# Shaping an antibody interface against a PadR family regulator

The target is a PadR family transcriptional regulator from Acidobacteriota, possibly one domain of the full protein.

Target sequence: MATNESDLVQGTLDVLILKALALQELHGMGISRRIGQMTNGAFDVKPGSLFPALHRMEEAGWLTSNWGQAETNRRAKFYALTKTGRKQLRTETERWARISFAMGAALGIGQEAL

The binder is an antibody Fv with a heavy chain (HC) and a light chain (LC).

Starting design: VH: EVQLQESGPSLVKPSQTLSLTCSVTGDSRKSKEGSWIRKFPGNKLEYMGYILPSGNTGYHPSLKSRISITRDTSKNQHYLQLSSVTTEDTATYYCANNGLDYWGEGTLVTVSA VL: DIVLTQSPATLSVTPGDSVSLSCRASQSVDALIHWYQQKSHESPRLLIKYGSFRLSGIPSRFSGSGSGTDFTLSINSVETEDFGMYFCQQDHGNLLTFGGGTKLEIK

Predicted starting complex, target first:
């Protein structure tokens, strides 16, 4: 079931954006589509949440951007991870791995009790 | 900080080509791109066109046959040429970066016989 | 072309009043709407990006809201330095367009 961005746990959107950009730079709606693909449709990130987050993350030094052309020669702002952004992605990935393991154990989802 | 400054003639005769220069200082990476905007008498703003870091351009449809935006990255400048001007082209011309967060001071160009 | 319609054309207020300026787009602009202030004999000054993101150095009395096609710039408790022109601008795809502007003037 897809949820809108207002239902996201704090910080989840930033991590999904970082992951969406891990292998390639993308323009904003490309990032939204990639998040949908990565999460099997569980998240449908709306423009009203996506673009402010991209701006904030660029100001934080996690992303850089450059103007380029999307398909059909339409201009679009493309985003890429910085070195700091890649470090942040690794940090958040490790944090989420610990959270997922702990919650799985506590809730009995797909694991034996510790 | 990025700073932009327009230069060129303040008076151009009808049918001539208006040529303006935008000089960019403060961040040479930002000098590879730019936009031109004009403000008509009566406070109407019109986005004229852009040049991307790749060198690709895009223009307002009504200007497409008369406009050229070019750059010289070695001088940190980009340029506007508008051919076959009429009195309807009288406006204040601004250069800016493509995000439109840094603007030049603007230069008034009057087209009159 | 994406047409941006701003209303009202002129808004006369007393310092201390709170106001809302409307920008309506002819089609969705994917939150790529930005707000500018332009005072007499000055260049436009960017206030708000992406509908609601206030830039550093912009007073907190300015805020932006809206989605889809309907966007609002709000000024809580107008100050004397706020009088001037306000423009919205869309950055959706091919070519940028501006609204016709709202003049904020002293009553």
């Amino acid at each position: 079931m897809a949820t809108n961005e207002s239902d996201l746990v704090q910080g989840t959107l930033d991590v999904l954006i970082l992951k969406a950009l891990a292998l390639q730079e993308l323009h904003g709606m490309g990032i939204s589509r990639r998040i949908g693909q990565m999460t099997n449709g569980a998240f449908d990130v709306k423009p009203g949440s996506l673009f402010p987050a991209l701006h904030r993350m660029e100001e934080a030094g996690w992303l850089t951007s450059n103007w380029g052309q999307a398909e059909t020669n339409r201009r679009a702002k493309f985003y890429a991870l910085t070195k700091t952004g890649r470090k942040q992605l690794r940090t958040e990935t490790e944090r989420w791995a610990r959270i997922s393991f702990a919650m799985g154990a506590a809730l009995g989802i797909g694991q034996e009790a510790l | 900080e990025v700073q932009l400054q327009e230069s060129g003639p303040s008076l151009v005769k009808p049918s001539q080509t208006l040529s303006l220069t935008c000089s960019v200082t403060g961040d040479s990476r930002k000098s590879k791109e730019g936009s031109w905007i004009r403000k008509f008498p009566g406070n109407k703003l019109e986005y004229m066109g852009y040049i991307l870091p790749s060198g690709n351009t895009g223009y307002h449809p009504s200007l497409k046959s008369r406009i050229s935006i070019t750059r010289d990255t070695s001088k940190n400048q980009h340029y506007l040429q508008l051919s076959s001007v009429t009195t309807e082209d009288t406006a204040t011309y601004y250069c800016a970066n493509n995000g439109l967060d840094y603007w030049g001071e603007g230069t008034l160009v009057t087209v009159s016989a | 072309d994406i047409v941006l319609t701003q209303s009202p054309a002129t808004l006369s207020v007393t310092p201390g009043d709170s106001v809302s300026l409307s920008c309506r787009a002819s089609q969705s602009v994917d939150a790529l709407i930005h707000w500018y202030q332009q005072k007499s004999h000055e260049s436009p000054r960017l206030l708000i990006k992406y509908g609601s993101f206030r830039l550093s150095g912009i007073p907190s009395r300015f805020s932006g809201s809206g989605s889809g096609t309907d966007f609002t710039l709000s000024i809580n408790s107008v100050e004397t330095e706020d009088f001037g022109m306000y423009f919205c601008q869309q950055d959706h795809g091919n070519l940028l367009t501006f609204g016709g502007g709202t003049k904020l003037e002293i009553k």

The target site has a helical part, including Pro47, Gly48, Phe51, Pro52 and His55, and a strand part, including Trp67, Gly68, Gln69, Arg74, Arg75 and Lys77. Binder residues are marked HC or LC and numbered sequentially along each chain; unmarked residues belong to the target.

Each mutant is made from, and compared with, the best design so far, called the parent. Every structure and outcome here is a computed prediction rather than a measurement.

## Mutant 1

Problem: What does HC Gly99Asp do in the third HC loop?

Solution: Predicted affinity rises. Glycine only grazes Trp67, whereas aspartate hydrogen-bonds to it and forms a salt bridge with Lys77. A carboxylate plausibly suits this pairing of an indole NH and a positive charge. LC Phe53 also gains contact with Glu59. This mutant becomes the parent.

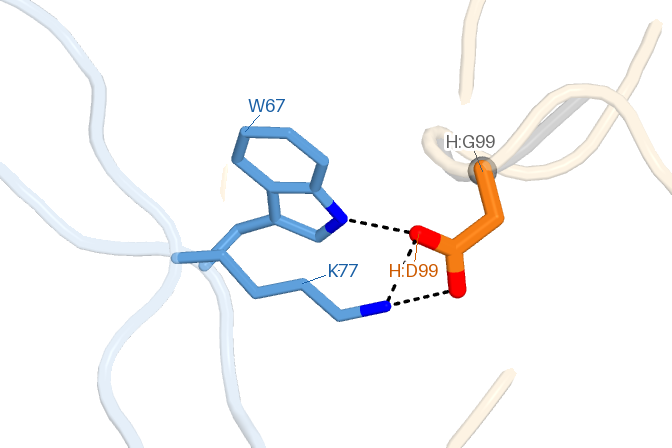
HC Gly99Asp beside Trp67 and Lys77, with the old side chain gray, the new one orange and target residues blue. Here and below, any dashes link polar atoms that lie close in one sampled model; the text follows the consensus of the predictions, so the two can differ.

## Mutant 2

Problem: How does LC Tyr50Leu + LC Phe53Gly fare in the second LC loop?

Solution: The modelled interaction gets weaker. Leucine keeps tyrosine's contacts with Phe51 and His55 but loses Pro52. Phenylalanine lies against Pro52, His55, Arg56 and Glu59, while glycine merely brushes His55. New packing by LC Ala31 and LC Lys49 apparently cannot replace the rings, though neither swap can be blamed alone.

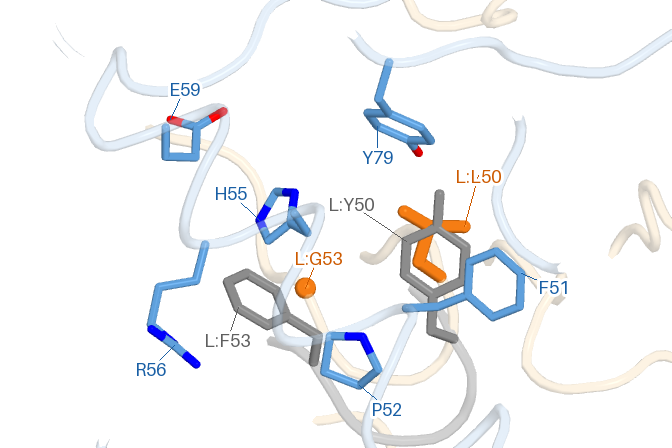
LC Tyr50Leu + LC Phe53Gly near Phe51, Pro52, His55, Arg56 and Glu59.

## Mutant 3

Problem: What follows from HC Leu52Lys + LC Asp30Glu?

Solution: The result is a large predicted loss. In the parent, HC Leu52 rests on Gly68, Gln69 and Arg75, and LC Asp30 on Pro47. The mutant cannot be placed reliably, so its contacts are unknown. Repulsion between lysine and Arg75 is one possibility.

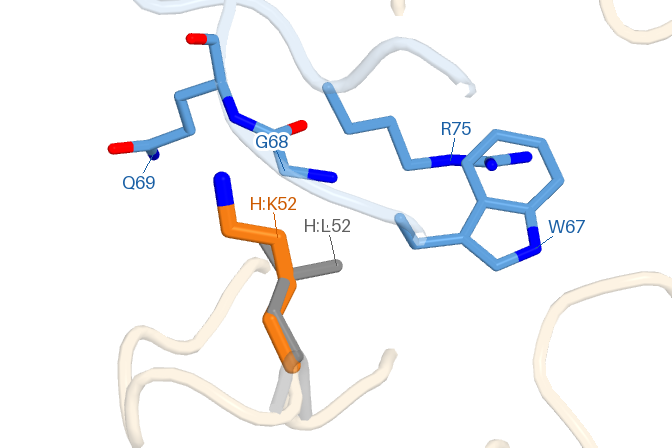
HC Leu52Lys laid onto the parent's pose, near Trp67, Gly68, Gln69 and Arg75.

## Mutant 4

Problem: Where does HC Pro53Ser + LC Leu96Pro lead?

Solution: It gives a predicted gain. In the third LC loop, proline settles against Arg75, which leucine hardly reaches. In the second HC loop, serine gives up proline's contact with Trp67, and HC Asn56 eases off Gln69. A better fit at Arg75 or altered loop flexibility may be responsible. Both swaps carry forward, their contributions unresolved.

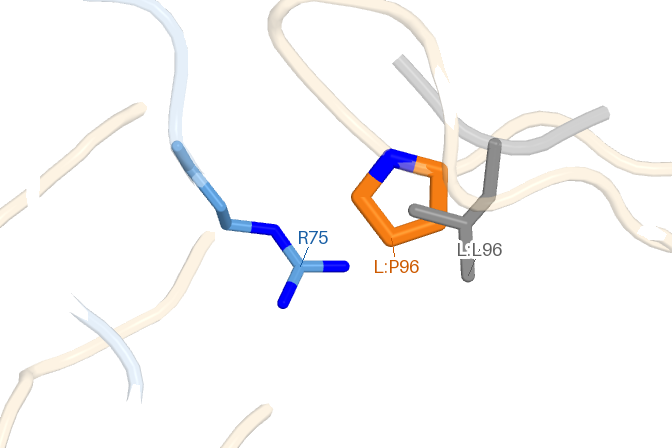
LC Leu96Pro beside Arg75.

## Mutant 5

Problem: What happens with HC Ser53Leu + LC Pro96Asp?

Solution: Predicted affinity falls. Neither residue at HC 53 holds a steady contact. The aspartate replaces proline's packing with a salt bridge to Arg75, and HC Tyr47 adds a hydrogen bond there, but LC Asp91 loses its own bridge to that arginine. The new acid seems to displace an existing partner.

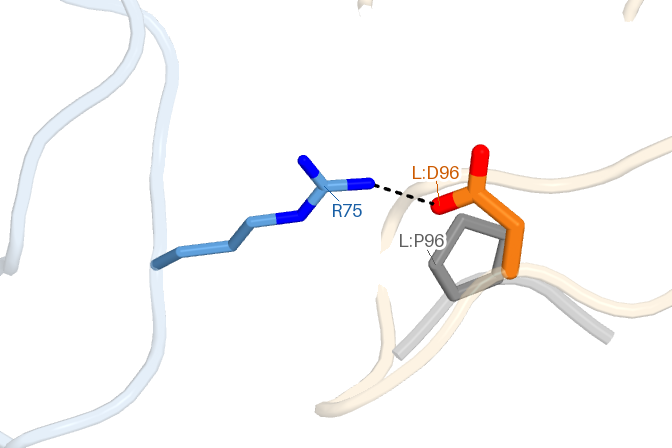
LC Pro96Asp beside Arg75.

## Mutant 6

Problem: How does the helical patch respond to LC Leu32Tyr + LC Tyr50Leu?

Solution: The modelled interaction gets much weaker. Both positions still touch Phe51, but LC 50 loses Pro52 and His55, and LC Ala31 loses Pro47. A ring at LC 32 apparently cannot substitute for one at LC 50, and its bulk may carry a separate cost.

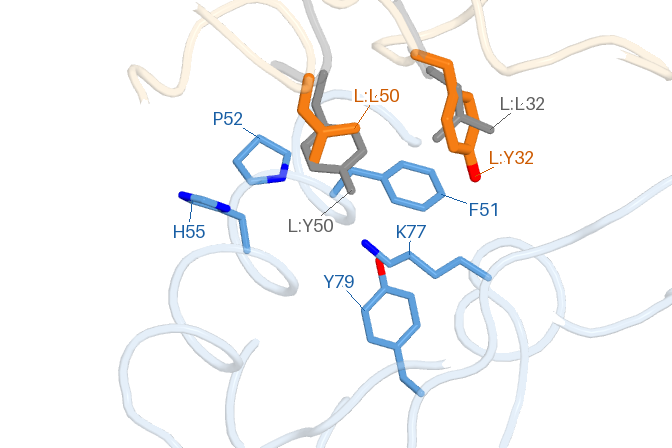
LC Leu32Tyr + LC Tyr50Leu near Phe51, Pro52 and His55.

## Mutant 7

Problem: What is the effect of HC Tyr50Thr in the second HC loop?

Solution: The swap is predicted to be harmful. Tyrosine lies against Arg75, while threonine scarcely reaches it. An aromatic ring offers arginine a broad surface that a short side chain probably cannot supply.

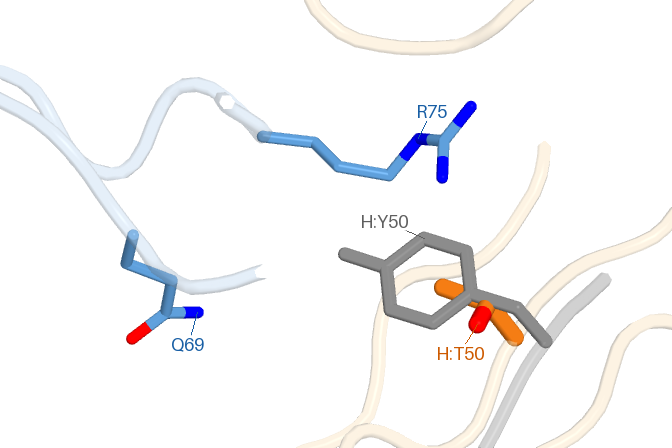
HC Tyr50Thr near Gln69 and Arg75.

## Mutant 8

Problem: What does HC Asn56Tyr do further along that loop?

Solution: Predicted affinity stays about the same. Tyrosine leans on Gln69, which asparagine only skims, but covering this flexible polar side chain seems to be worth little. The parent is retained.

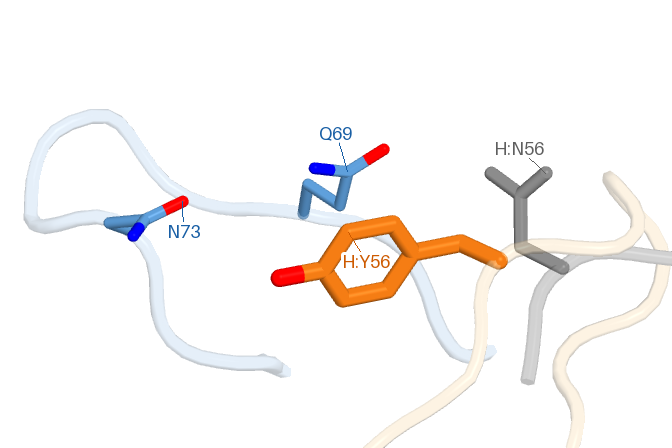
HC Asn56Tyr near Gln69 and Asn73.

## Mutant 9

Problem: How does LC Ala31Lys + LC Gly93Asp fare?

Solution: The pair brings a predicted loss. LC 31 shifts from Pro47 to Gly48, and LC 93 loses its faint touch on Arg74. LC Asn94 gains contacts with Arg74 and Arg75, and HC Asn56 with Gln69. However, LC Phe53 leaves Pro52, and Arg75 loses the LC Asp91 salt bridge and LC Pro96 packing, which may outweigh those additions.

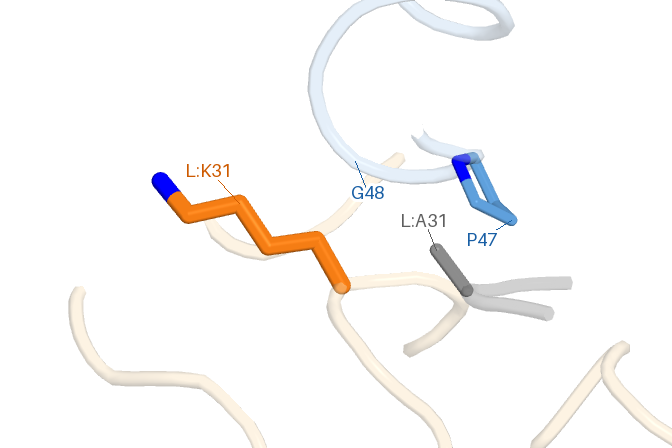
LC Ala31Lys near Pro47 and Gly48.

## Mutant 10

Problem: What comes of LC Asp91Leu in the third LC loop?

Solution: Predicted affinity falls. The salt bridge to Arg75 disappears, and leucine finds no lasting partner. LC Pro96 also comes off Arg75, and LC Ala31 off Pro47, suggesting that the charge pair helps seat the light chain.

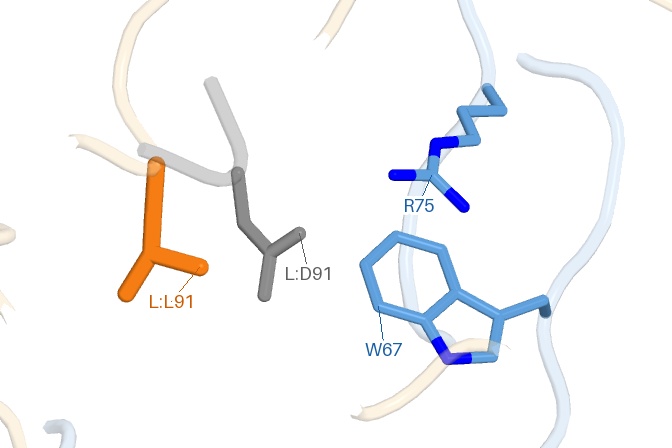
LC Asp91Leu near Trp67 and Arg75.

## Mutant 11

Problem: What does LC Phe53Ser change?

Solution: It is predicted to be harmless, with no clear gain, so the parent stays. Serine only brushes Pro52 and His55, where phenylalanine sits closely. This ring looks dispensable, which points toward LC Tyr50Leu as the trouble in mutant 2, although glycine may have its own cost.

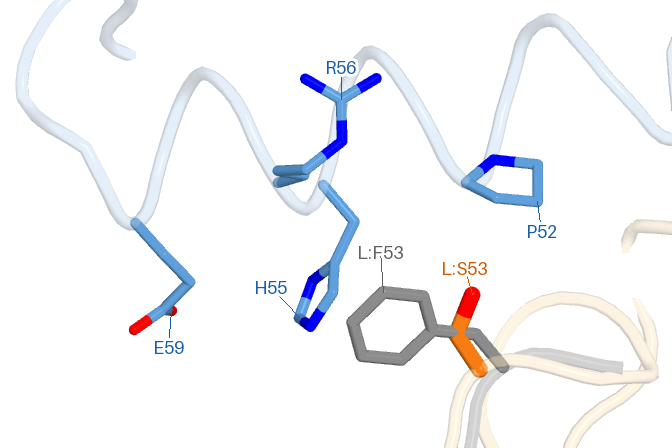
LC Phe53Ser near Pro52, His55, Arg56 and Glu59.

## Mutant 12

Problem: What happens when HC Asp99Gly restores the starting residue?

Solution: The modelled interaction weakens. The hydrogen bond to Trp67 and the salt bridge to Lys77 vanish, leaving a glancing contact with Trp67. This mirrors mutant 1 and supports the same explanation.

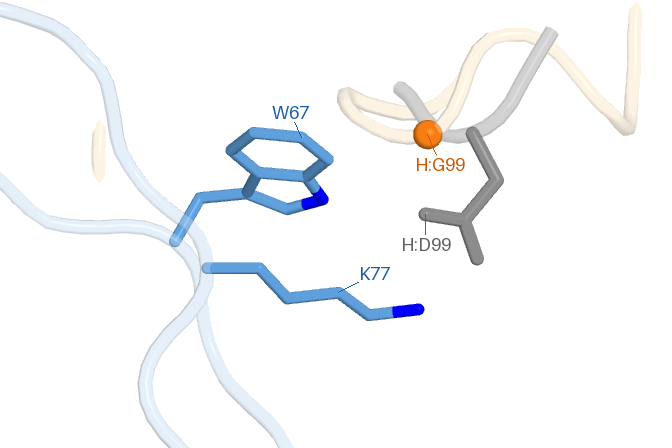
HC Asp99Gly beside Trp67 and Lys77.

## Mutant 13

Problem: How does HC Asn56Ser + LC Phe53Val compare with the parent?

Solution: Predicted affinity rises. Serine skims Gln69 as asparagine does, and valine rests on Pro52 and His55 as phenylalanine does. A compact hydrophobic side chain seems sufficient there, but the unchanged contacts do not explain the gain or show which swap provides it. Both enter the parent.

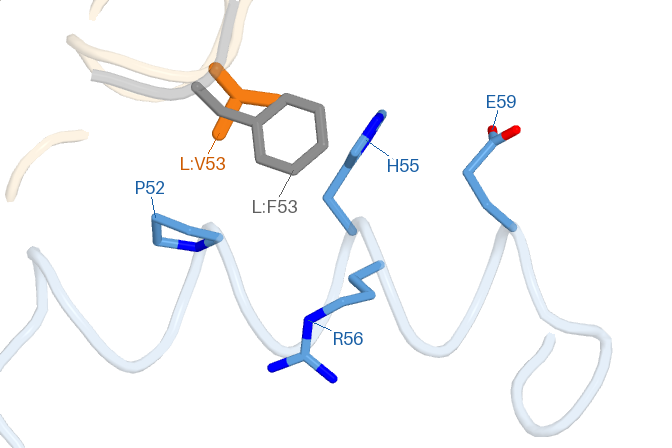
LC Phe53Val near Pro52, His55, Arg56 and Glu59.

## Mutant 14

Problem: What follows from HC Asn98Glu + LC Leu32Met?

Solution: Together they are predicted to be harmful. Glutamate keeps asparagine's contact with Trp67 and adds packing and a salt bridge with Arg75, while methionine, like leucine, touches Phe51. The contacts leave the loss unexplained; burying another charge or ordering longer side chains could be costly.

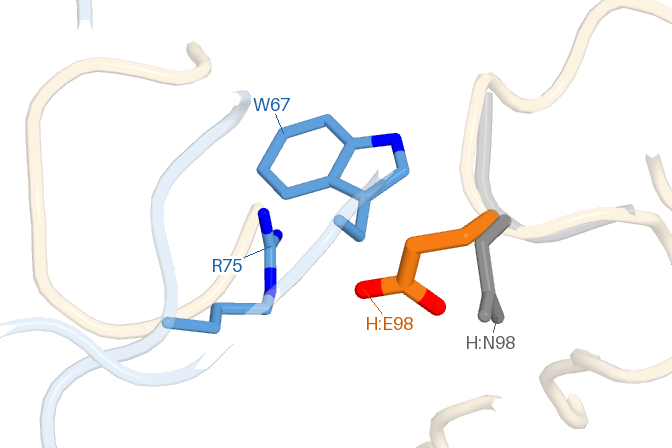
HC Asn98Glu near Trp67 and Arg75.

## Mutant 15

Problem: What does HC Lys32Arg do in the first HC loop?

Solution: The modelled interaction is essentially unchanged. Neither residue steadily contacts the target, and both are positive, so the interface probably sees little difference. The swap is not kept.

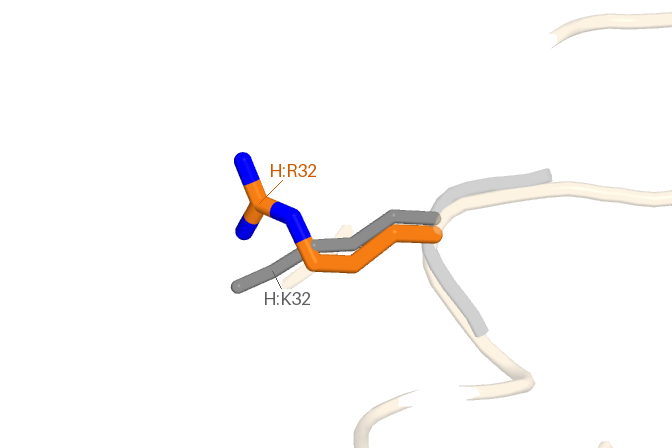
HC Lys32Arg, with no target residue close enough to draw.

## Mutant 16

Problem: Where does HC Asp99Gly + LC Ala31Val lead?

Solution: It leads to a predicted loss. Valine extends alanine's contact with Pro47 to Gly48 and Phe51, and HC Leu52 gains Gln69, but LC Tyr50 loses Pro52. Glycine again forfeits the bonds to Trp67 and Lys77. Given mutant 12, that is the likely cause, and valine's own effect remains unknown.

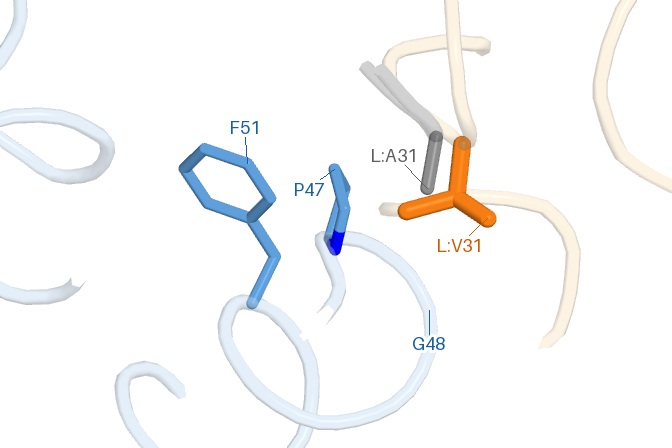
LC Ala31Val near Pro47, Gly48 and Phe51.

## Mutant 17

Problem: What is the effect of LC Leu32Ala + LC Asn94Tyr?

Solution: Predicted affinity drops. Alanine loses leucine's contact with Phe51, and LC 94 moves from Arg74 to Asn73. Uncovering the hydrophobic Phe51 is a plausible cost, though either swap could contribute.

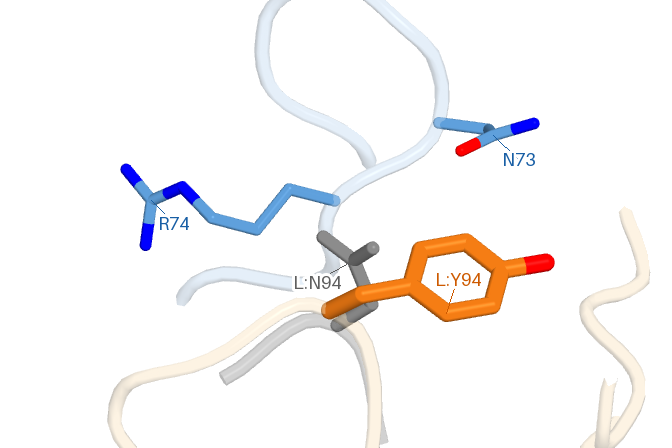
LC Asn94Tyr near Asn73 and Arg74.

## Mutant 18

Problem: What comes of LC Tyr50Thr + LC Pro96Leu?

Solution: Predicted affinity falls sharply. Threonine keeps Phe51 but loses tyrosine's reach to Pro52 and His55. Leucine here packs against Arg75, as proline does. New hydrogen bonds from the HC Asn98 backbone contact with Arg75 and from LC Lys49 to His55 do not rescue the mutant. The missing ring is the likelier cause, although the pair also undoes part of mutant 4.

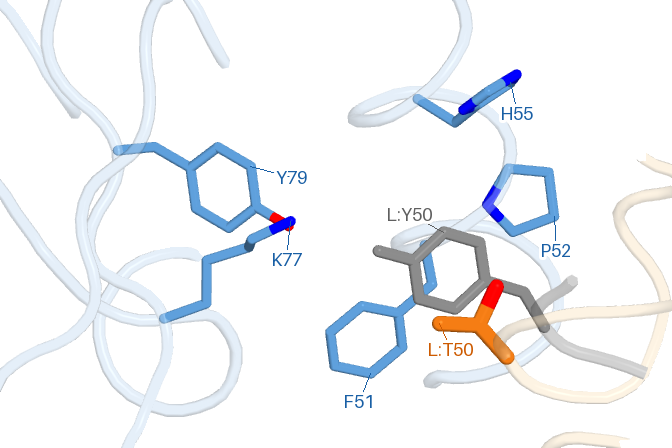
LC Tyr50Thr near Phe51, Pro52 and His55.

## The resulting design

The best design is mutant 13, which carries HC Pro53Ser + HC Asn56Ser + HC Gly99Asp + LC Phe53Val + LC Leu96Pro. It shows a large predicted gain over the start, with a confidently modelled interface.

Final design: VH: EVQLQESGPSLVKPSQTLSLTCSVTGDSRKSKEGSWIRKFPGNKLEYMGYILSSGSTGYHPSLKSRISITRDTSKNQHYLQLSSVTTEDTATYYCANNDLDYWGEGTLVTVSA VL: DIVLTQSPATLSVTPGDSVSLSCRASQSVDALIHWYQQKSHESPRLLIKYGSVRLSGIPSRFSGSGSGTDFTLSINSVETEDFGMYFCQQDHGNLPTFGGGTKLEIK

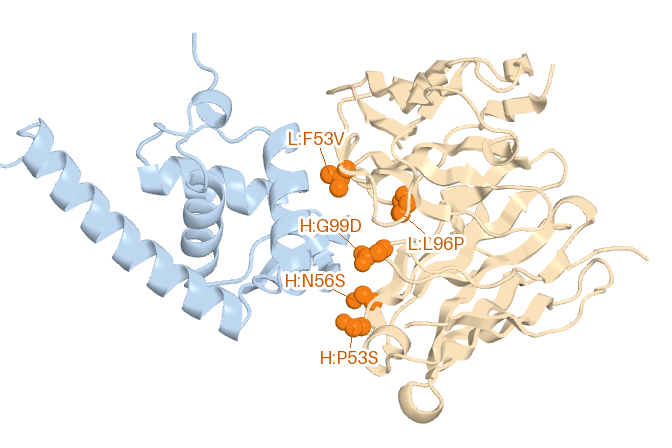
The whole final complex, with the target pale blue, the binder pale orange and side chains that differ from the start as orange spheres.

## What this target wants

On the strands, the predictions favor precisely placed acids: HC Asp99 for Trp67 and Lys77, and LC Asp91 for Arg75. They also favor the aromatic HC Tyr50 against Arg75. Single swaps support each of these. HC Leu52, HC Asn98 and LC Pro96 supply uncharged packing nearby, though the evidence for them comes from paired swaps.

On the helices, the predictions favor broad nonpolar cover, with LC Tyr50 spanning Phe51, Pro52 and His55, and LC Leu32 against Phe51. Every mutant replacing either shows a predicted loss, always alongside another swap. LC 53 and HC 56 are more tolerant, and small side chains suffice at both.

The predictions argue against shrinking either Tyr50 of the binder or removing HC Asp99 or LC Asp91. More tentatively, they argue against adding further charges around Arg75, where even mutants with a new salt bridge lose predicted affinity.